# Designing a nanobody against HypA

The target is hydrogenase maturation factor HypA from a Chloroflexota bacterium.

Target sequence: MHELGIAQEMLKVALEYATKNNASHITQFSVAMSAAADESEESLKFHFEHVTRGTIAEGARVDITRVPVPVKCLECGNDFEWTPELIACPKCASPRIRALPQDEFKLTSIEVE

Starting nanobody, numbered sequentially along the chain: QVQLQESGGGLVQAGGSLRLSCVASGRIYSNGNMVWFRQAPGKERKFVAAIRKDITAYAESVKGRFTISRDNAKNTVHLQMNSLKPEDTAVYYCHSQYLLGNAEYWGKGTQVTVSS

Backbone model:
Amino acid sequence: MHELGIAQEMLKVALEYATKNNASHITQFSVAMSAAADESEESLKFHFEHVTRGTIAEGARVDITRVPVPVKCLECGNDFEWTPELIACPKCASPRIRALPQDEFKLTSIEVE
Amino acid sequence: QVQLQESGGGLVQAGGSLRLSCVASGRIYSNGNMVWFRQAPGKERKFVAAIRKDITAYAESVKGRFTISRDNAKNTVHLQMNSLKPEDTAVYYCHSQYLLGNAEYWGKGTQVTVSS
């Protein structure tokens, strides 16, 4: 499952950081989630709850922020930030756009004790 | 991969109605756009209508006459075309785009001919 693998990788990175810094607990994950990602926030949080059991991250909060997608219009070349409310280029109304590189999910920070 | 198949085109007199359907085989992402384009003889392919979830957009030339809708249970998008004009004569193409992968998918098109 795509969300499960994402949660596992983020936990791995977080545990490595926490260990390096002698933290006893991880209390929060802050995750940037692309506005274009098809996965639900609830699904990702569910998988975090599952994969953190038995680790120093058990019970940690998961804060998710949706991040606009940087895009270029294929018709007029306009650069803009895409969000789900935009169905077409704001300059020329073309729905044909190209996404610039962006991580679908990114662990932006953790909070530790 | 997504494959798109249009249907519902045909010959109709001006003022009439047609309902186009586009059935998707393969995975349709909920945040992906489903779009109708049309191409008149000798002209470039032009935007007609788009839908994503419950958000819709229309080309100015079709507002108030055309309605785009989707049936998620059947992986189908519809275009209800009312008050048809000879200017609406074109091949209508279903288009899907998955933004994060920059993948575009096109159907083979369905002909709509509106006679005077």
């Amino acid at each position: 499952m795509h969300e499960l693998g994402i949660a596992q990788e983020m936990l791995k990175v977080a545990l490595e950081y926490a260990t390096k810094n002698n933290a006893s607990h991880i209390t929060q994950f802050s995750v940037a989630m692309s506005a274009a990602a098809d996965e639900s926030e609830e699904s990702l949080k569910f998988h975090f709850e599952h994969v953190t059991r038995g680790t120093i991250a058990e019970g940690a909060r998961v804060d998710i922020t949706r991040v606009p997608v940087p895009v270029k219009c294929l018709e007029c070349g306009n650069d803009f930030e895409w969000t789900p409310e935009l169905i077409a280029c704001p300059k020329c109304a073309s729905p044909r756009i190209r996404a610039l590189p962006q991580d679908e999910f990114k662990l932006t920070s953790i909070e530790v004790e | 991969q997504v494959q798109l198949q249009e249907s519902g085109g045909g010959l109709v007199q001006a003022g009439g109605s047609l309902r186009l359907s586009c059935v998707a085989s393969g995975r349709i992402y909920s945040n992906g756009n489903m779009v109708w384009f049309r191409q008149a003889p000798g002209k470039e392919r032009k935007f007609v209508a788009a839908i994503r979830k419950d958000i819709t957009a229309y080309a100015e030339s079709v507002k108030g006459r055309f309605t785009i809708s989707r049936d998620n249970a059947k992986n189908t998008v519809h275009l209800q075309m009312n008050s048809l004009k000879p200017e609406d004569t074109a091949v209508y193409y279903c288009h899907s785009q998955y933004l994060l992968g920059n993948a575009e998918y096109w159907g083979k098109g369905t002909q709509v001919t509106v006679s005077s």

All structures and binding effects described here come from modelling, and none is an experimental measurement.

## Around the target's P84 and I87

The first round changes the binder's I to L at position 55 and Q to Y at position 97, and predicted affinity holds steady. In CDR2, L55 touches target I87 as well as E85. In CDR3, Y97 keeps a hydrogen bond to the backbone of target I97 and also leans against that residue, but binder E104 loses its salt bridge to target R96. The starting design remains the parent sequence.

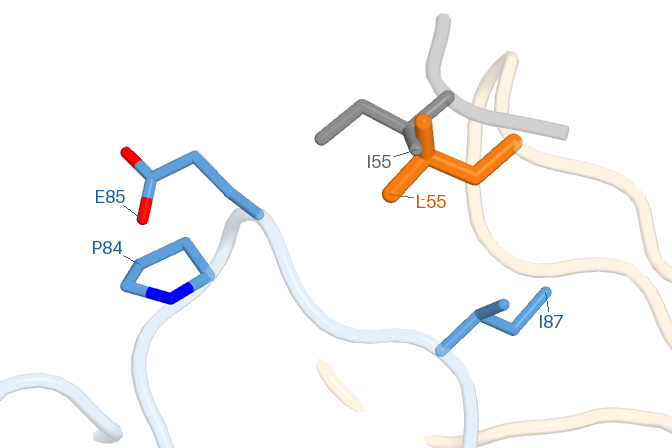
I to L at position 55 near target P84, E85 and I87, with the old side chain gray, the new one orange and target residues blue. Each close-up shows one of several predicted models, with close polar atoms joined by dashes; the discussion ignores those that don't recur across predictions.

Changing R to Y at position 52, in CDR2, is disfavored by the calculation. The arginine lies against target W82, P84 and I87 and hydrogen-bonds to the backbone of P84 and L86. The variant cannot be placed reliably, perhaps because those bonds are missing, and is dropped.

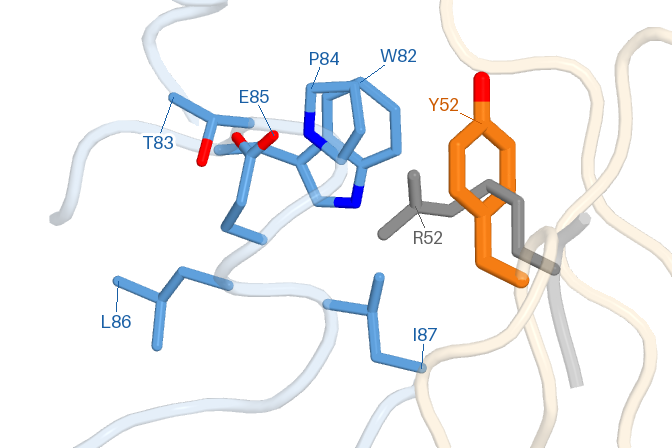
R to Y at position 52 beside target residues W82 through I87.

With N to Q at position 33, in CDR1, predicted affinity is essentially unchanged. N33 only grazes target I87, whereas the longer glutamine rests against it and hydrogen-bonds to its backbone. The added bond brings no evident benefit, and the parent sequence stays.

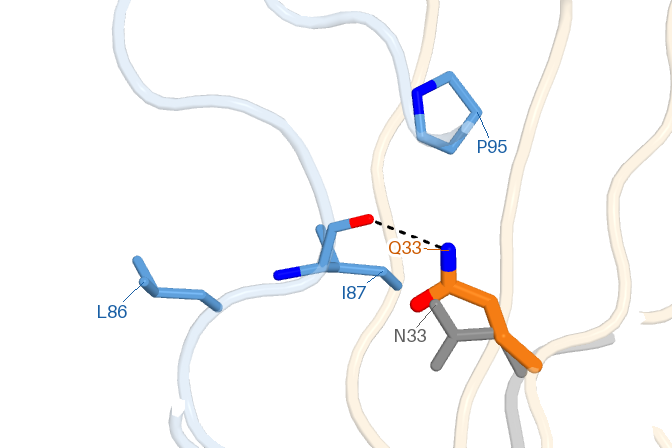
N to Q at position 33 near target L86, I87 and P95.

The next round combines R to Y at position 52 with I to T at position 55, and predicted affinity rises. Y52 covers target W82, P84 and I87 without arginine's hydrogen bonds, while T55 bonds to the P84 backbone and touches E85 and I87. Since Y52 alone was disfavored, threonine plausibly compensates by restoring a polar anchor. Both changes enter the parent sequence.

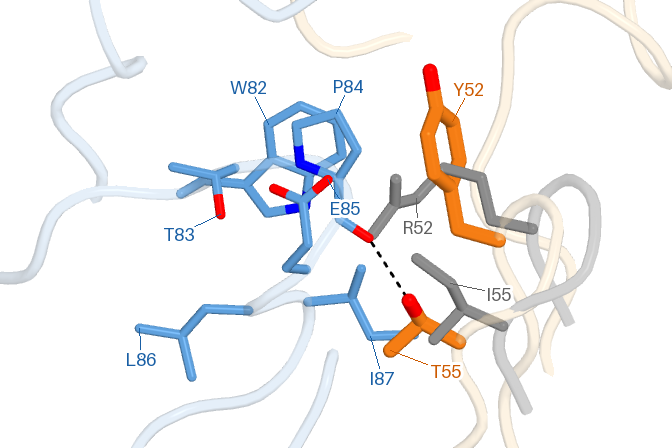
R to Y at position 52 and I to T at position 55 along target W82 through I87.

## CDR1, CDR3 and the target's R96 to A99

Predicted affinity falls when N to G at position 33 accompanies N to W at position 102. Glycine gives up asparagine's light contacts with target W82, I87, P95 and I97, while W102 in CDR3 preserves the contact and backbone hydrogen bond with target A99. Binder L99 also leaves target W82 and I97. That lost nonpolar contact may matter, but neither change can be singled out, and neither is kept.

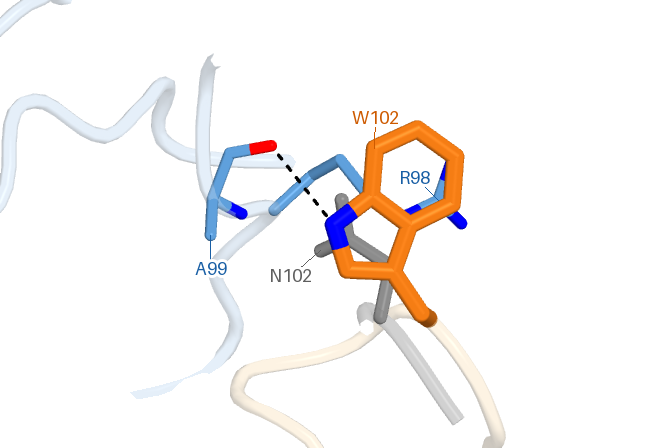
N to W at position 102 beside target R98 and A99.

The calculation favors Q to L at position 97. Leucine cannot make glutamine's hydrogen bond to the backbone of target I97, but it stays against that residue, and binder L99 regains contact with target A99. A compact nonpolar side chain seems to suit this spot better than an amide. L97 is carried forward.

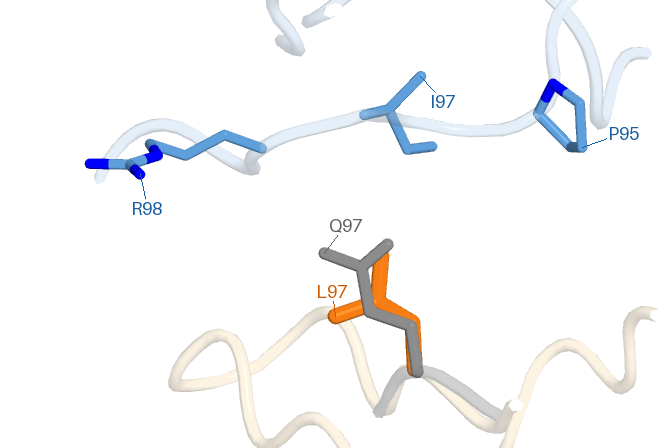
Q to L at position 97 near target P95, I97 and R98.

On changing N to I at position 33, predicted affinity increases. A glancing contact with target W82 becomes a firm one, binder L99 picks up target V69 and V71, and binder N31 settles against target D38. Isoleucine probably complements the indole ring better than the polar residues do. It joins the parent sequence.

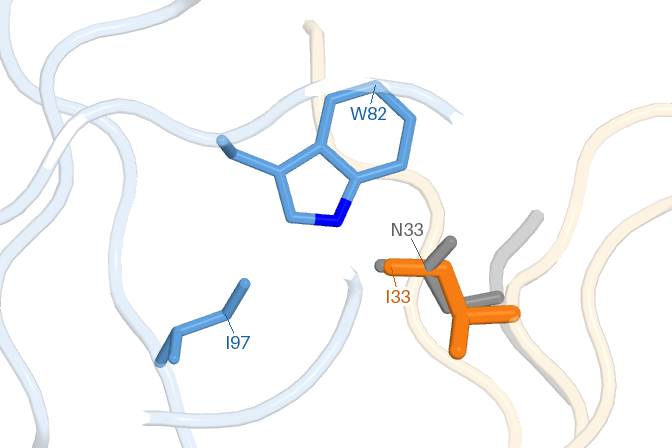
N to I at position 33 near target W82 and I97.

Changing the binder's E to D at position 104, in CDR3, makes no appreciable difference to predicted affinity. The shorter acid loses the salt bridge to target R96, which suggests that this pairing contributes little. E104 stays.

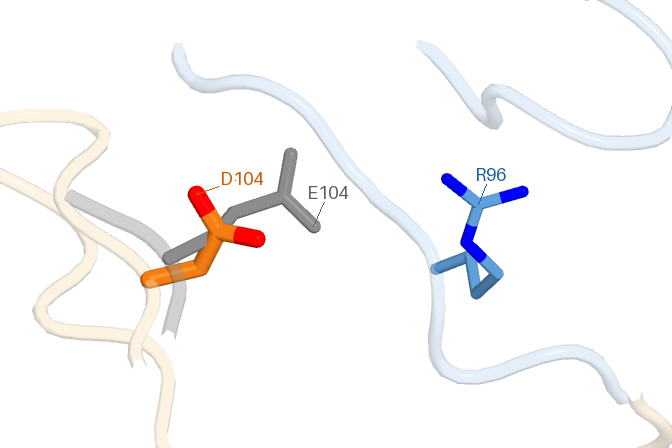
E to D at binder position 104 near target R96.

After I to R at position 33, predicted affinity falls sharply. Isoleucine sits against target W82, but the arginine variant yields no trustworthy arrangement. A long, charged side chain is presumably hard to accommodate in these largely nonpolar surroundings, so I33 is retained.

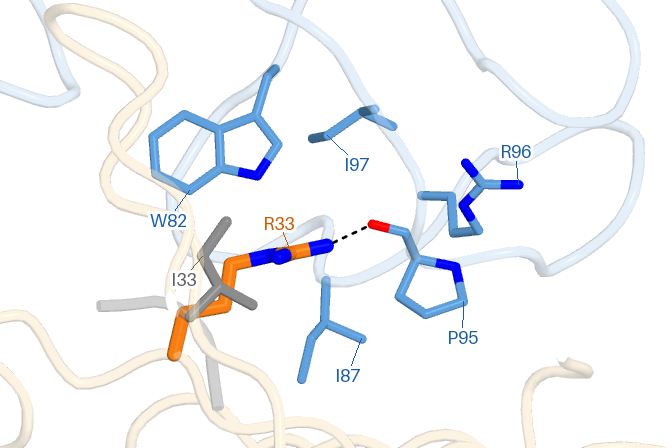
I to R at position 33 among target W82, I87, P95, R96 and I97.

## The target's W82, I87 and P95, and neighboring surfaces

The pairing of V to I at position 35 in CDR1 with A to L at position 50 in CDR2 is disfavored by the calculation. Both positions still meet target P95, and L50 adds I87, but binder T55 loses target E85. The extra bulk may displace CDR2, though either change could be responsible. Both are discarded.

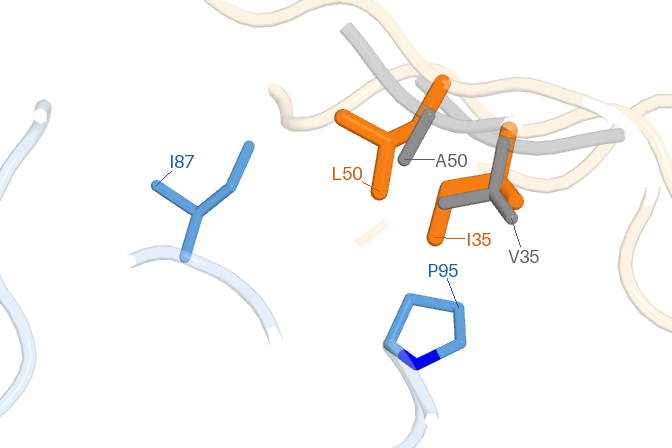
A to L at position 50 and V to I at position 35 near target I87 and P95.

With Y to M at position 52 and L to Q at position 97, predicted affinity decreases steeply. Methionine keeps target W82 and I87 but misses P84, and binder L99 loses target V71. Glutamine recovers its hydrogen bond to the target's I97 backbone, evidently too little to compensate. The parent sequence stands.

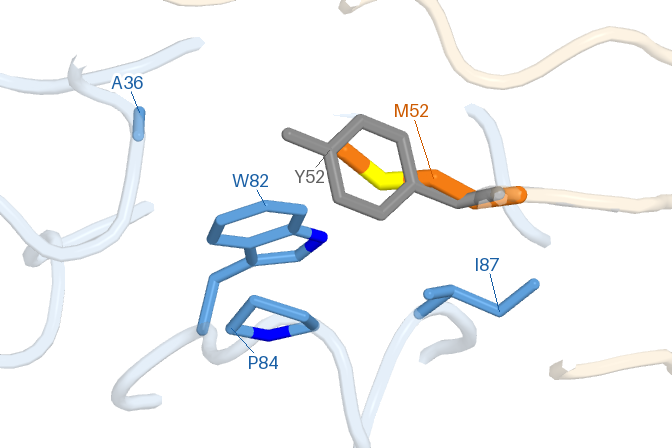
Y to M at position 52 near target A36, W82, P84 and I87.

Next come A to T at position 50 and L to F at position 100, and predicted affinity falls. T50 adds target I87 to P95, and F100 in CDR3 spreads from target A36 and E104 onto S34 and A37. Binder L99 again loses target V71, so the larger side chains may gain contact at its expense. Neither is adopted.

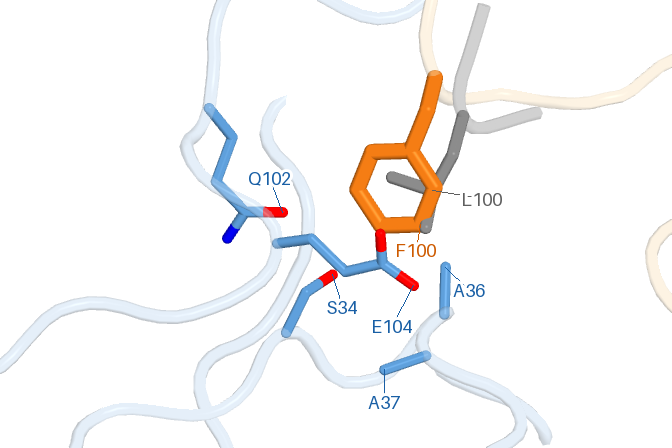
L to F at position 100 near target S34, A36, A37, Q102 and E104.

The calculation disfavors Y to N at position 52. The small amide reaches only target I87, leaving W82 and P84, which suggests that the breadth of the ring matters. Y52 remains.

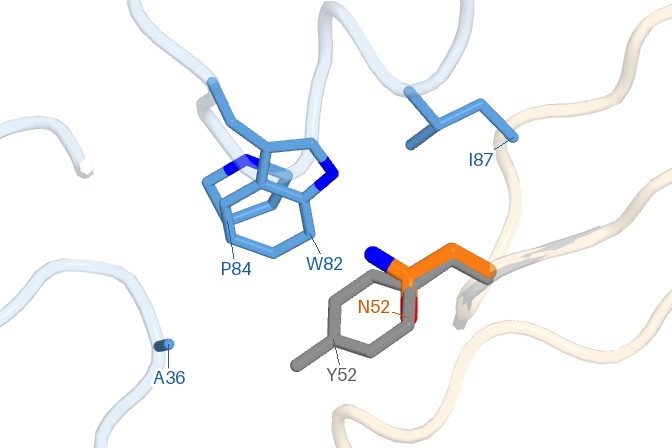
Y to N at position 52 near target A36, W82, P84 and I87.

For N to H at position 102, predicted affinity decreases. Histidine still touches target A99 but loses both the hydrogen bond to its backbone and the contact with R98. Asparagine appears to fit this strand better and is kept.

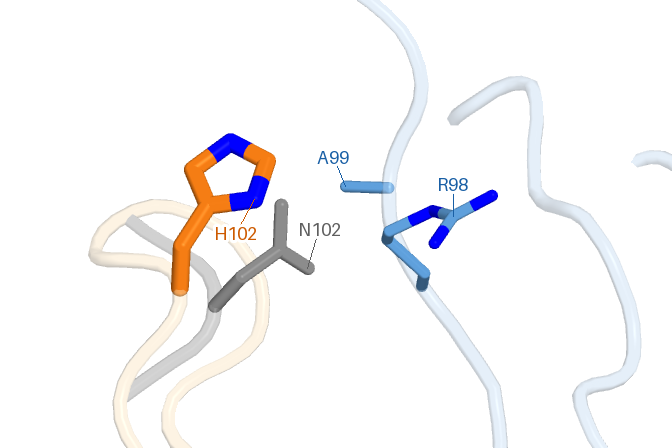
N to H at position 102 beside target R98 and A99.

When Y to M at position 52 is made alone, predicted affinity falls. Methionine again holds target W82 and I87 without reaching P84. The decline is smaller than when it came with Q97, implying that leucine at binder position 97 matters too. The parent sequence is unchanged.

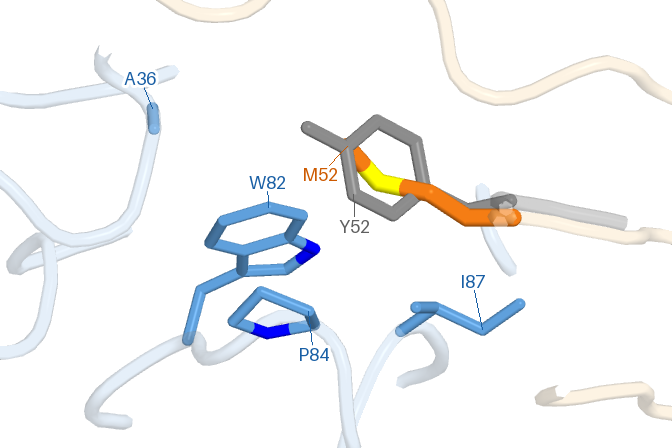
Y to M at position 52 near target A36, W82, P84 and I87.

Together, A to R at position 50 and Y to L at position 52 are strongly disfavored by the calculation. No dependable complex emerges. Crowding a charge against target P95 and removing the ring from target W82, P84 and I87 are both plausible causes. Both changes are dropped.

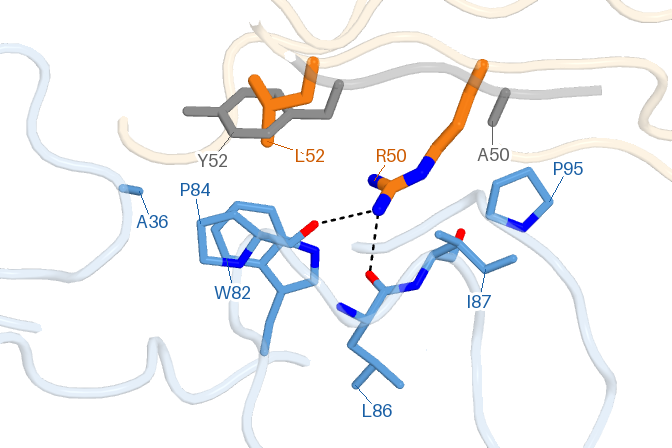
A to R at position 50 and Y to L at position 52 near target W82, P84, I87 and P95.

## Around the target's D38 and E104

Changing L to K at position 100 leaves predicted affinity about level. Lysine gives up target A36 but forms a salt bridge with target E104, and binder Y98 gains a hydrogen bond to target D38. Meanwhile binder L99 loses target V69 and V71, so polar gains may offset nonpolar losses. L100 stays.

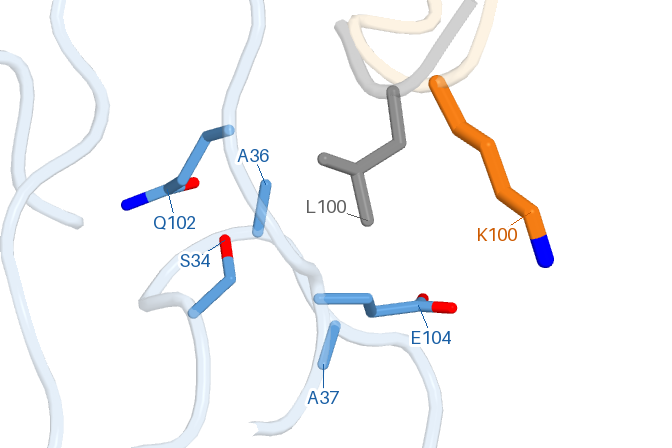
L to K at position 100 near target S34, A36, A37, Q102 and E104.

With G to N at position 32 in CDR1 and G to Y at position 101 in CDR3, predicted affinity rises. Neither glycine has a lasting target contact, nor does N32, and Y101 merely brushes target E104. Elsewhere, binder N31 gains a hydrogen bond to the target's A36 backbone and binder A57 meets target I87, while binder L97 loosens from target I97. Direct contacts do not explain the result, but replacing flexible glycines may steady the loops. Both changes are carried forward.

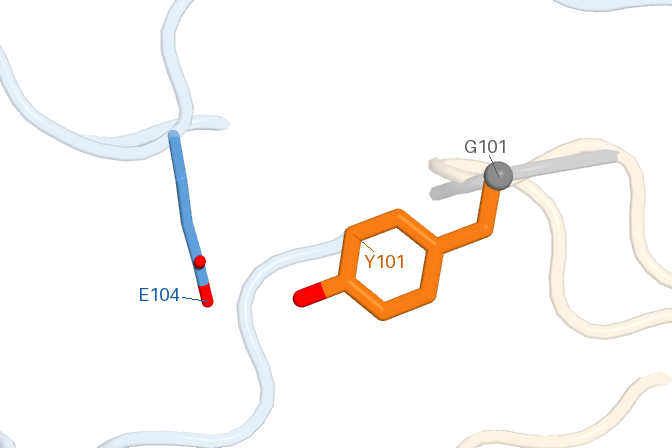
G to Y at position 101 near target E104.

The combination of S to N at position 30 in CDR1 and L to W at position 97 is disfavored by the calculation. N30 loses serine's faint contact with target D38, and W97 presses more firmly than leucine on target I97, while binder L100 loses target S34. Tryptophan's bulk may shift CDR3, but the two effects cannot be separated. Neither change is kept.

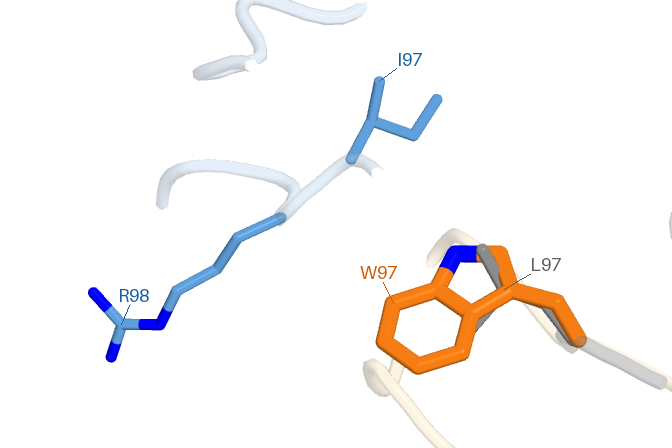
L to W at position 97 near target I97 and R98.

## The interface as a whole

The best design carries N32, I33, Y52, T55, L97 and Y101. Its predicted affinity is far higher than at the start, and its interface is modelled with confidence.

Final sequence: QVQLQESGGGLVQAGGSLRLSCVASGRIYSNNIMVWFRQAPGKERKFVAAIYKDTTAYAESVKGRFTISRDNAKNTVHLQMNSLKPEDTAVYYCHSLYLLYNAEYWGKGTQVTVSS

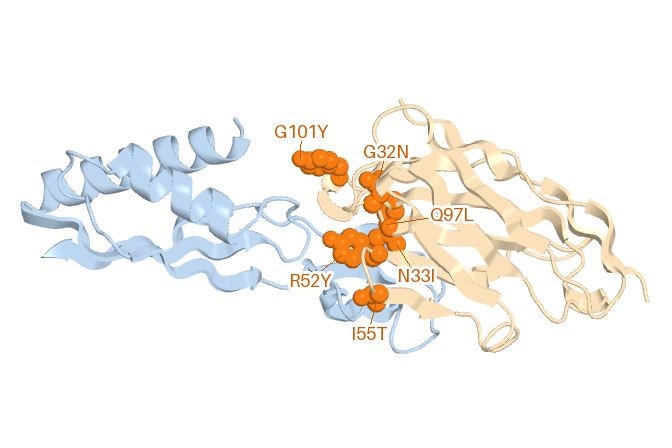
The final complex, with the target pale blue, the binder pale orange and side chains that differ from the start as orange spheres.

The predictions favor a largely nonpolar interface built around target W82. On the binder, they prefer isoleucine at 33, leucine at 97, and tyrosine at 52 spanning target W82, P84 and I87, provided threonine at 55 accompanies it. Binder L99, never varied, reaches target V69, V71, W82, I97 and A99, and several disfavored variants erode those contacts. Binder V35, F47 and A50 meet target P95, and F37 meets R96.

Binder N31, T55 and N102 supply hydrogen bonds to the target's backbone at A36, P84 and A99. Salt bridges from binder positions 100 and 104 bring no clear predicted advantage, while replacing the glycines at 32 and 101 is favored as a pair.

The calculations argue against arginine at 33, methionine or asparagine at 52, and histidine at 102. Larger residues at 50 are also disfavored, although they were only tried alongside other changes.